Interviewer: A glutamate on a helix, just past a proline, stands out at this site on the YcgL domain-containing protein from Gammaproteobacteria. Our binder is a nanobody, numbered sequentially along its chain.

The target is: MECVVYRSARKADTYLFVECAGGFSKVPAELLQHLGRLERVMDLDLAARPKLARTDSATVERHLVEDGYYLQLPPPVE

The starting nanobody is: QVQLVESGGGLVQAGGSLRLSCAASGYTSSINFMGWYRQAPGKERELVAGIFFNPEVTYYADSVKGRFTISRDNAKNTVYLQMNSLKPEDTAVYYCAARLRGDPVYNYWGQGTQVTVSS

Co-folded model of the target and the binder:
């Protein structure tokens, strides 16, 4: 599965993953408004990368299939 | 399939506070968003505050930021809206809404509860 990773300009260290084919079509408009401007960070093939910085590709893929997006919040400090 | 029951509305003077509750029942396991909308006479229904579930993210309309707080009791499938520093322009019917995972458009709605703020 190929996805695009965006970074929120408004919310520090916050990333939105969406499937390339569907884009933002399944992302609630209120969530997009909460995140503000989104900057494209990278394209990602989940099949080629089983391990990601904060999670694994299976977790991301499950959210993309079930919800249509994956929202990654900053890790808790401490 | 999903039923929503609001409570807590009423009449309050400007500057006062109210707390709204919304309990979800039925097929609740796929709910990933609950929120509060309001509709004043002659106006369109607007989202006031919402909570997305996984991960938990809260949203507030600019007109209520700093005055309203949304919270959730996961064990009871219940969300609350604490409304402080109420103004006459907050007068509206307040509706609870819920969305299921994978559907960013369709809301289940409660019956609405009237909030009236007198000057």
């Amino acid at each position: 599965m190929e996805c695009v990773v965006y970074r929120s300009a408004r919310k520090a260290d916050t990333y939105l993953f969406v499937e390339c084919a569907g884009g933002f079509s399944k992302v609630p408009a209120e969530l997009l408004q909460h995140l503000g401007r989104l900057e494209r960070v990278m394209d990602l093939d989940l099949a080629a990368r089983p391990k990601l910085a904060r999670t694994d590709s299976a977790t991301v893929e499950r959210h993309l299939v079930e919800d249509g997006y994956y929202l990654q919040l900053p890790p808790p400090v401490e | 399939q999903v039923q929503l029951v609001e409570s807590g509305g009423g009449l309050v003077q400007a500057g006062g506070s109210l707390r709204l509750s919304c309990a979800a029942s039925g097929y609740t396991s796929s709910i990933n968003f609950m929120g509060w909308y309001r509709q004043a006479p002659g106006k369109e229904r607007e989202l006031v505050a919402g909570i997305f579930f996984n991960p938990e993210v809260t949203y507030y309309a600019d007109s209520v930021k700093g005055r309203f707080t949304i919270s959730r009791d996961n064990a009871k499938n219940t969300v609350y809206l604490q409304m402080n520093s109420l103004k006459p322009e907050d007068t509206a019917v307040y509706y609870c809404a819920a969305r299921l995972r994978g559907d960013p458009v369709y809301n289940y709605w409660g019956q609405g509860t009237q909030v009236t703020v007198s000057s």

Where does that leave us?

Designer: With no reliable pose for the starting design. Every structure and outcome here is a computed prediction, untested by experiment.

Interviewer: How does N54R, in CDR2, alter recognition of the target?

Designer: Predicted recognition improves, and this mutant becomes the incumbent. A defined pose appears, with Arg54 lying against the target's His63 and forming salt bridges to Glu66 and Asp67. A long, positive side chain seems well suited to that acidic helix end.

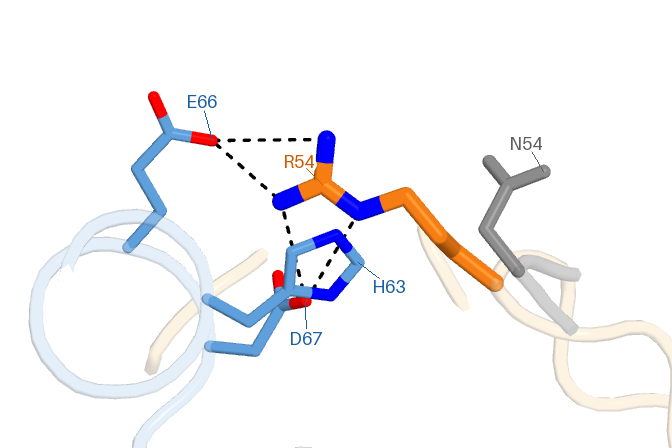
N54R beside target His63, Glu66 and Asp67, with the old side chain gray, the new one orange and target residues blue. Dashes in these pictures mark polar contacts in a single prediction; the text goes by what most predictions agree on, which may be fewer bonds.

Interviewer: Will P104F, in CDR3, let the binder engage more strongly?

Designer: No, less strongly, by prediction. Pro104 rests against the target's Lys26 and Pro28, and with phenylalanine the pose becomes uncertain. We keep proline.

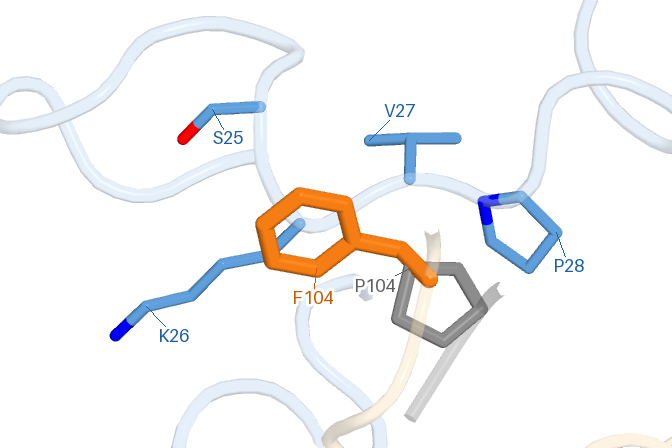
P104F near target Lys26 and Pro28.

Interviewer: How is the favourability of binding affected by P104F with N107Y, also in CDR3?

Designer: It is predicted to stay about level, so the incumbent stands. Phe104 meets the target's Lys26, Asp67 and Gly68, while Tyr107 packs and hydrogen-bonds with Glu30, which asparagine never steadily reached. Among other shifts, the binder's Arg99 loses its salt bridge to Glu30. Tyr107 apparently offsets the cost of P104F alone.

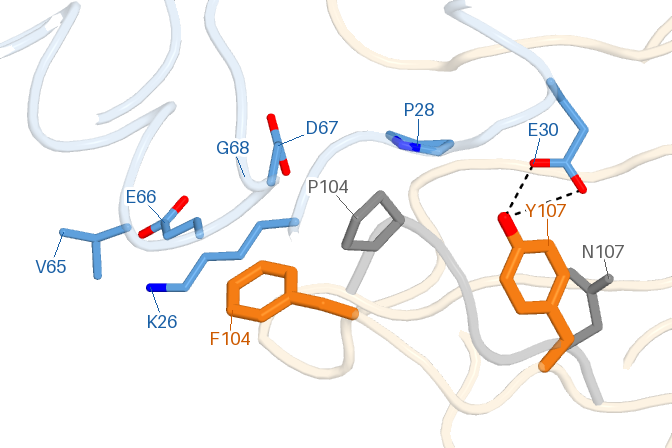
P104F and N107Y, with the old binder overlaid on the new pose, near target Lys26, Glu30, Asp67 and Gly68.

Interviewer: Does the R54Y, P104Q mutant bind more tightly or more loosely than the incumbent?

Designer: Far more loosely in the prediction, with no dependable pose. Tyrosine cannot supply Arg54's salt bridges, and glutamine replaces the compact ring of Pro104. Either could be responsible.

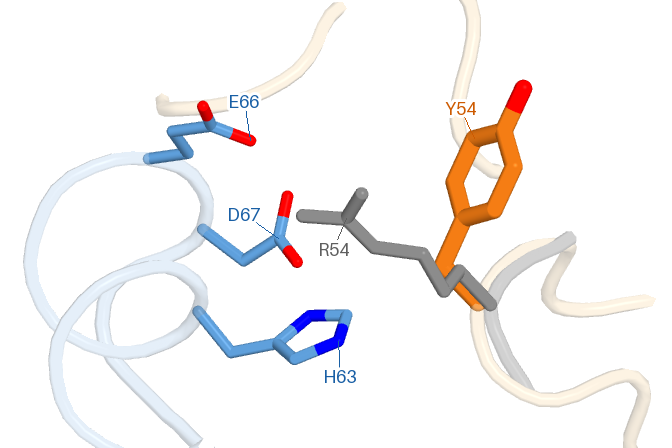
R54Y beside target His63, Glu66 and Asp67.

Interviewer: Does binding survive R101W, in CDR3, intact?

Designer: No, predicted binding weakens sharply. Arg101 lies along the target's Glu66 and Asp67, pairing its charge with Asp67. Tryptophan leaves no settled pose, suggesting that a large neutral ring cannot substitute for positive charge here.

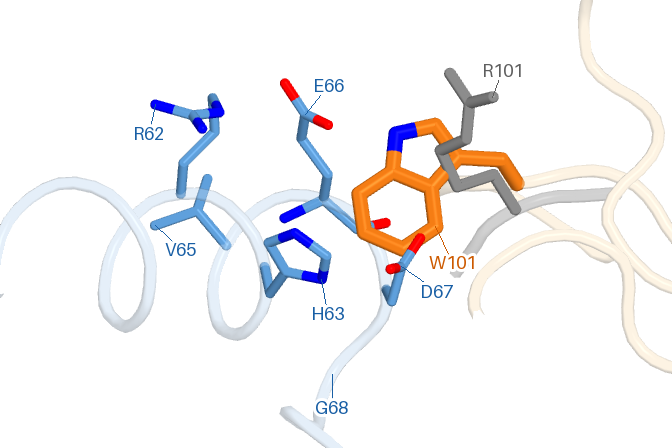
R101W, overlaid on the earlier pose, near target Glu66 and Asp67.

Interviewer: How do P55L, V57L and R99L alter recognition?

Designer: Modelled recognition worsens greatly, and the pose is lost. In CDR2, Pro55 touches the target's Leu71 and Leu73, and Val57 touches His34 and Leu73. Leucines may crowd that hydrophobic patch, but CDR3's Arg99 also gives up its salt bridge to Glu30, so the cause is unresolved.

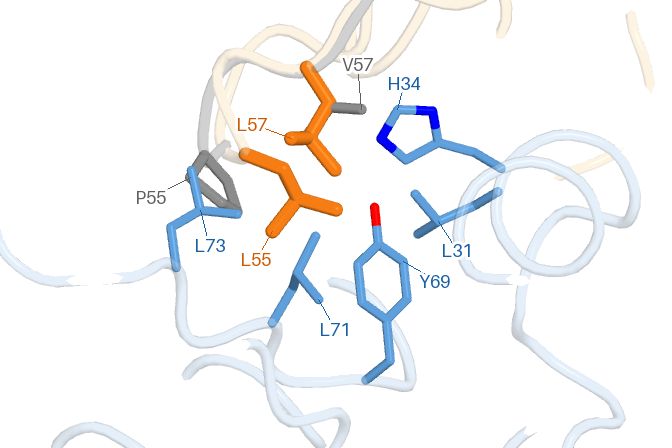
P55L and V57L, overlaid on the earlier pose, near target His34, Leu71 and Leu73.

Interviewer: Will F52I, P55S and Y59E, all in CDR2, strengthen engagement?

Designer: No, expected engagement is far weaker, without a credible pose. Phe52 covers the target's Pro28, Glu30 and Leu31, while Tyr59 lies on Glu30 and hydrogen-bonds to Gln33. The mutations shrink the hydrophobic surface and put an acid near Glu30, both plausible costs.

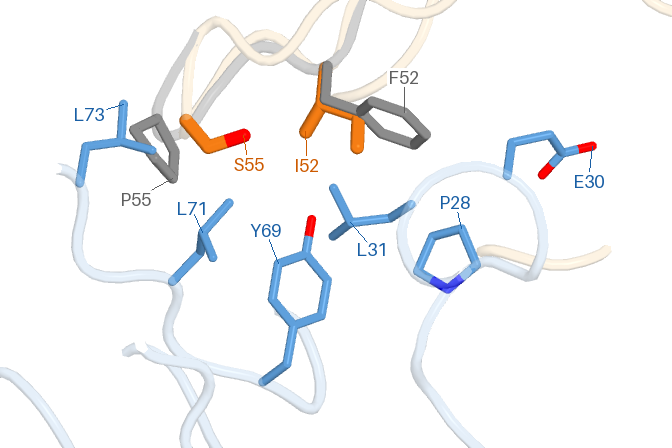
F52I and P55S, overlaid on the earlier pose, near target Pro28, Leu31, Leu71 and Leu73.

Interviewer: What happens to favourability with F52P, R54Q and R101N?

Designer: The computed favourability drops steeply, and no clear pose remains. The binder loses its ring over the target's Leu31 and both arginines facing the acidic helix end, so I cannot apportion the damage.

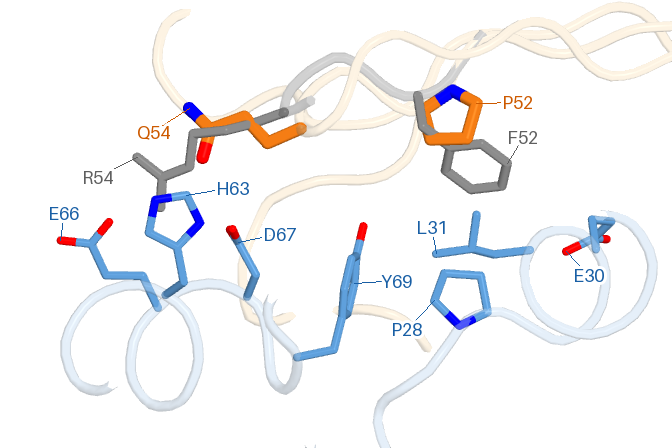
F52P and R54Q, overlaid on the earlier pose, near target Leu31, Glu66 and Asp67.

Interviewer: Is binding tighter or looser with N32F, in CDR1?

Designer: Much looser, as modelled. Asn32 only grazes the target's Asp67, yet phenylalanine leaves the pose undetermined. Perhaps a bulky nonpolar ring fits poorly beside that carboxylate.

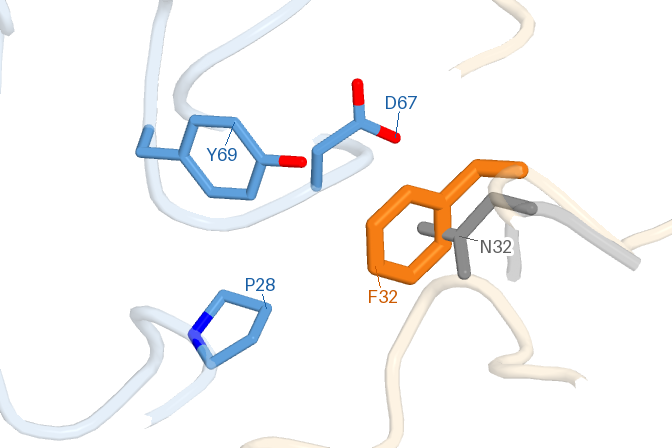
N32F near target Pro28, Asp67 and Tyr69.

Interviewer: Does binding survive G102H, in CDR3?

Designer: No, it is predicted to weaken greatly. Gly102 just brushes the target's Lys26, Glu66 and Asp67, and histidine yields no reliable pose. Those faint contacts don't explain the loss.

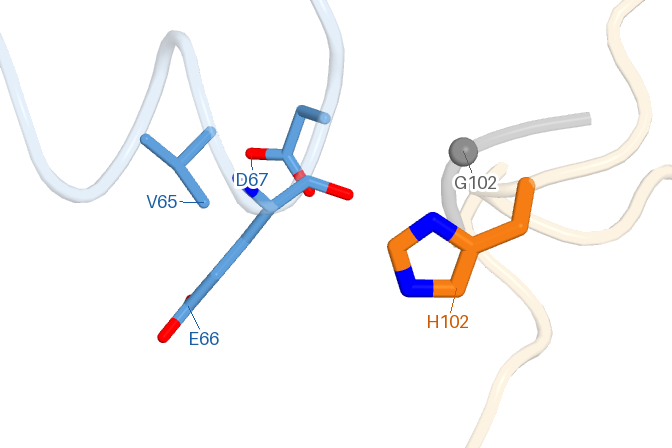
G102H near target Val65, Glu66 and Asp67.

Interviewer: How do R54K and P104I alter recognition?

Designer: Predicted recognition is far worse, with no convincing pose. Lysine keeps the charge but lacks arginine's flat, hydrogen-bonding guanidinium group. Since Pro104 changes too, this doesn't establish that lysine is the problem.

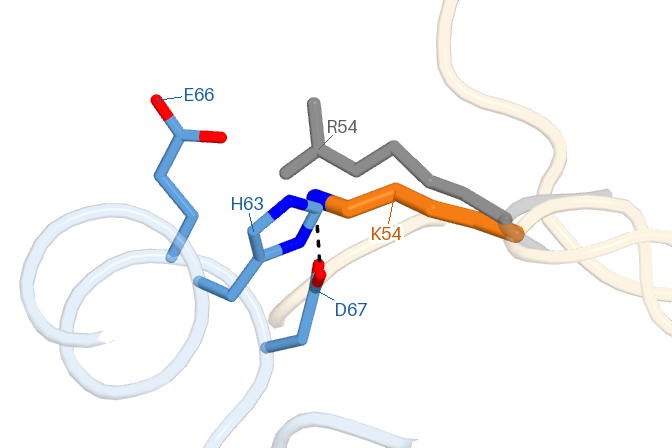
R54K beside target His63, Glu66 and Asp67.

Interviewer: Will Y59S, G102R and P104F let it engage more strongly?

Designer: Yes, far more strongly by prediction, and this is the new incumbent. Ser59 trades tyrosine's contacts with the target's Glu30 and Gln33 for packing and a hydrogen bond at His34. Arg102 lies along Glu66, their backbones hydrogen-bonded, and Phe104 meets Lys26, Asp67 and Gly68. The binder's Asn32 and Arg54 also gain hydrogen bonds, to Asp67 and His63 respectively. Added positive charge plausibly helps, but no mutation earns sole credit. P104F is unfavourable alone, so context matters.

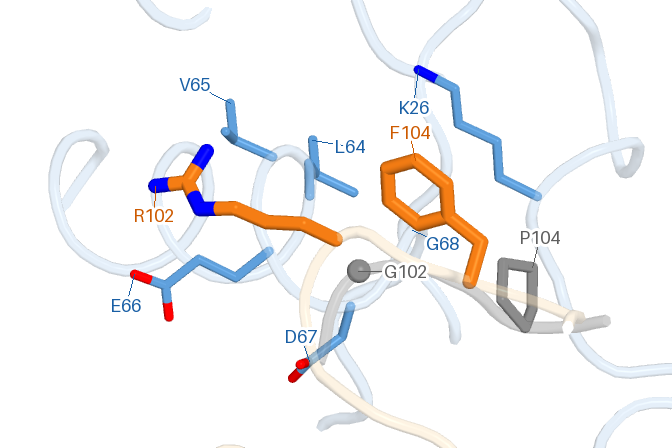
P104F and G102R, with the old binder overlaid on the new pose, near target Lys26, Glu66, Asp67 and Gly68.

Interviewer: How is favourability affected by F52N and R54Q?

Designer: It falls a long way in the model, and the pose goes with it. Neutral amides replace both the ring over the target's Pro28 and Leu31 and the charge facing Glu66 and Asp67. Both losses may contribute.

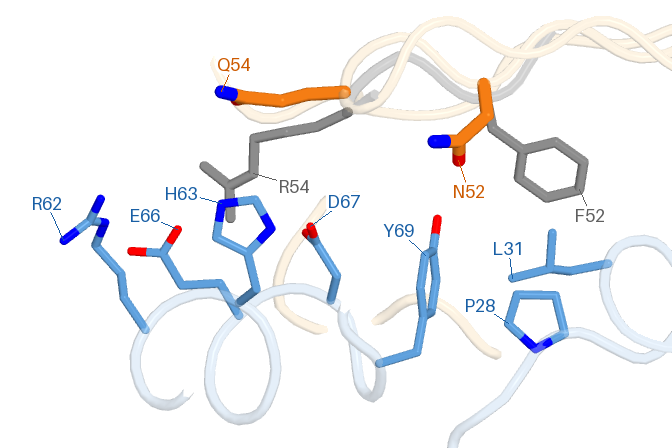
R54Q and F52N, overlaid on the earlier pose, near target Pro28, Leu31, Glu66 and Asp67.

Interviewer: Is the N32D, R54Y mutant tighter or looser?

Designer: Far looser, the prediction says, and without a stable placement. Asn32 donates a hydrogen bond to the target's Asp67, whereas aspartate would probably repel it. Arg54's charge disappears from the same patch.

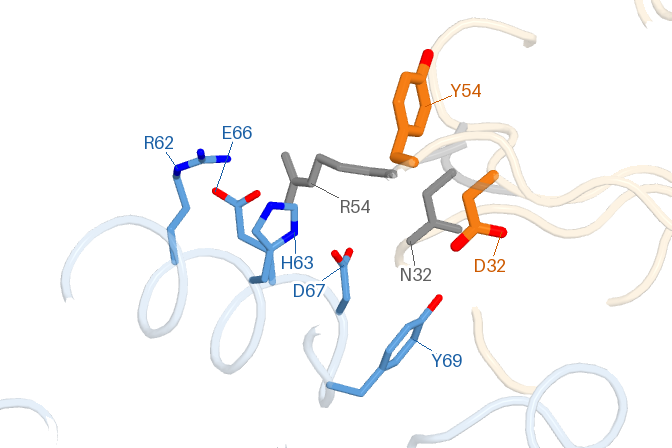
R54Y and N32D near target His63, Glu66 and Asp67.

Interviewer: Does binding survive F33Y, in CDR1, together with N107Y?

Designer: Yes, and predicted binding improves, so both join the incumbent. Neither old residue has a steady contact. Now both tyrosines lie against the target's Glu30, and Tyr107 hydrogen-bonds to it. That seems to outweigh losing Arg99's salt bridge there, though the tyrosines' shares are unknown.

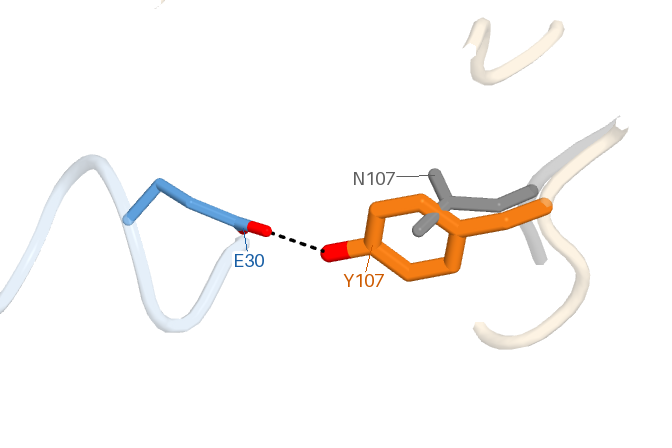
N107Y beside target Glu30.

Interviewer: How does F52I alone alter recognition?

Designer: Computed recognition worsens greatly. Isoleucine retains the target's Leu31 but loses Pro28 and Glu30. The hydrogen bond to His34 also shifts from the binder's Ser59 to the Thr58 backbone. Hydrophobicity alone seems insufficient without the ring's breadth.

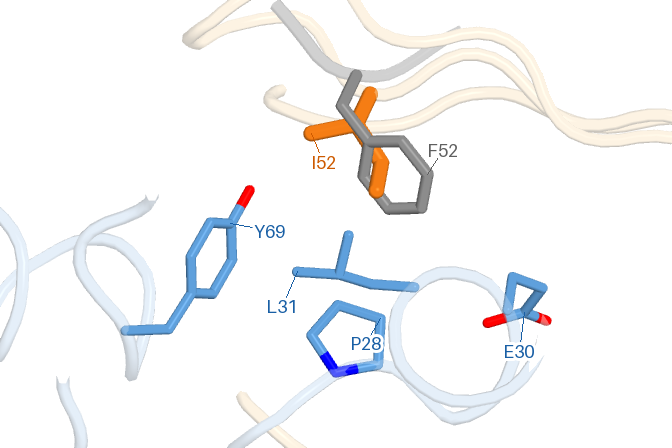
F52I near target Pro28, Glu30 and Leu31.

Interviewer: Will reverting with R54N strengthen engagement?

Designer: No, it is predicted to weaken, although a pose persists. Asparagine hardly reaches the target's His63 and Asp67, and the salt bridges vanish. Arginine therefore appears worthwhile despite sitting near the target's positive Arg62.

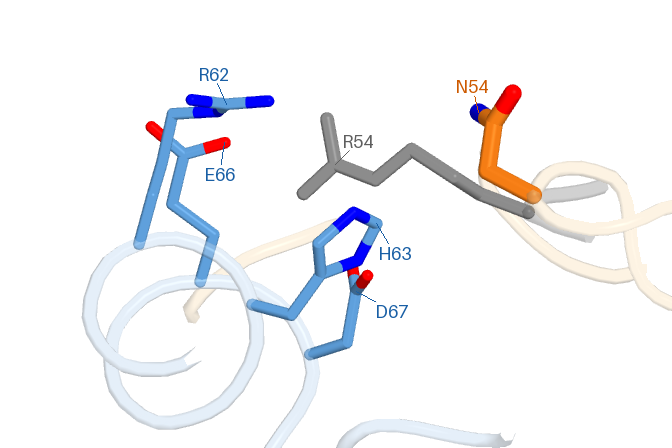
R54N near target Arg62, His63, Glu66 and Asp67.

Interviewer: What do T58D, in CDR2, and F104Y do to favourability?

Designer: It goes down in the prediction. Position 58 skims the target's His34 either way. Tyr104 keeps the ring's contacts and adds a hydrogen bond to the Val65 backbone, while Arg99 gains backbone partners in Lys26 and Asp67. These gains don't explain the decline. Adding an acid near an acidic surface might.

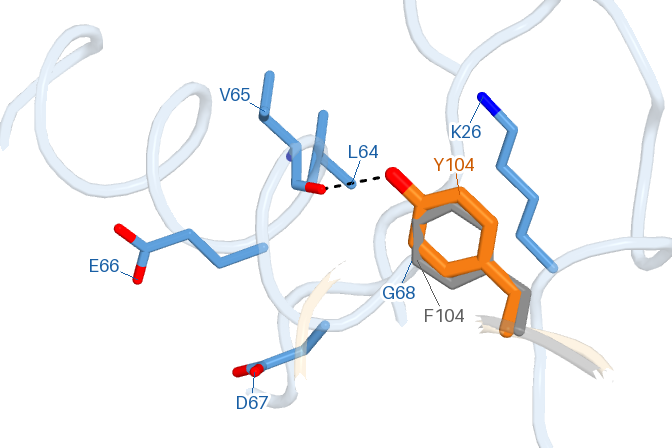
F104Y near target Lys26, Val65, Asp67 and Gly68.

Interviewer: Is binding tighter or looser with N32Q, F52V and Y107R?

Designer: Much looser, as predicted. Gln32 reaches the target's Asp67 backbone and Tyr69, and Arg107 replaces tyrosine's contacts with a salt bridge to Glu30. But Val52 holds only Leu31, and Arg54 loses His63. The shrunken contact at 52 echoes F52I, though that mutation isn't isolated here.

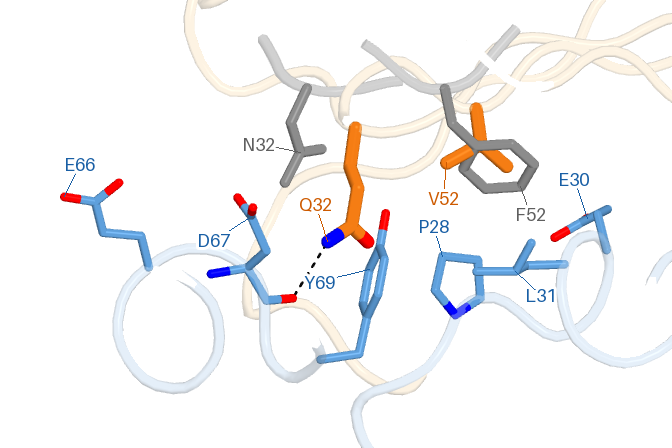
F52V and N32Q near target Pro28, Leu31, Asp67 and Tyr69.

Interviewer: Which design comes out best overall?

Designer: The one carrying F33Y, N54R, Y59S, G102R, P104F and N107Y. It has a confidently modelled interface and is predicted to bind far better than the start.

Its sequence is: QVQLVESGGGLVQAGGSLRLSCAASGYTSSINYMGWYRQAPGKERELVAGIFFRPEVTSYADSVKGRFTISRDNAKNTVYLQMNSLKPEDTAVYYCAARLRRDFVYYYWGQGTQVTVSS

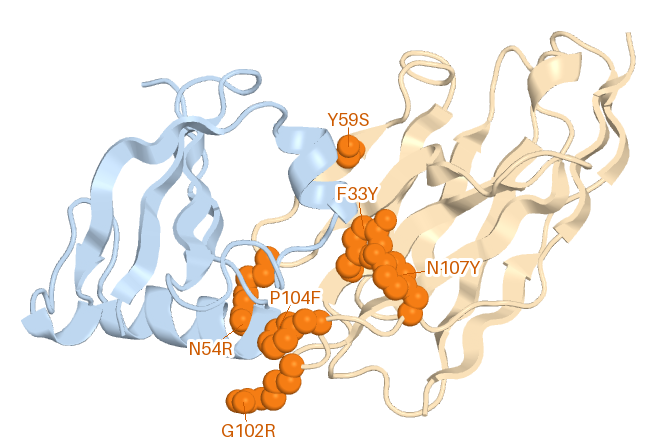
The final complex, with the target pale blue, the binder pale orange and side chains that differ from the start as orange spheres.

Interviewer: What does this target want from a binder?

Designer: The predictions favor arginines at binder positions 54, 101 and 102 against the target's Glu66 and Asp67, with a small, neutral Asn32 bonding to Asp67. They favor a broad ring at 52 across Pro28, Glu30 and Leu31, and tyrosines at 33 and 107 around Glu30, supported by the framework's Tyr37 and Leu47. Compact Pro55 and Val57 cover the target's leucine patch, Ser59 meets His34, and Phe104 fits by Lys26 and Gly68 when suitably partnered.

They argue against shrinking Phe52, neutralising Arg54 or Arg101, and placing phenylalanine at 32 or histidine at 102. Added acids also look unpromising, though they appear only alongside other mutations.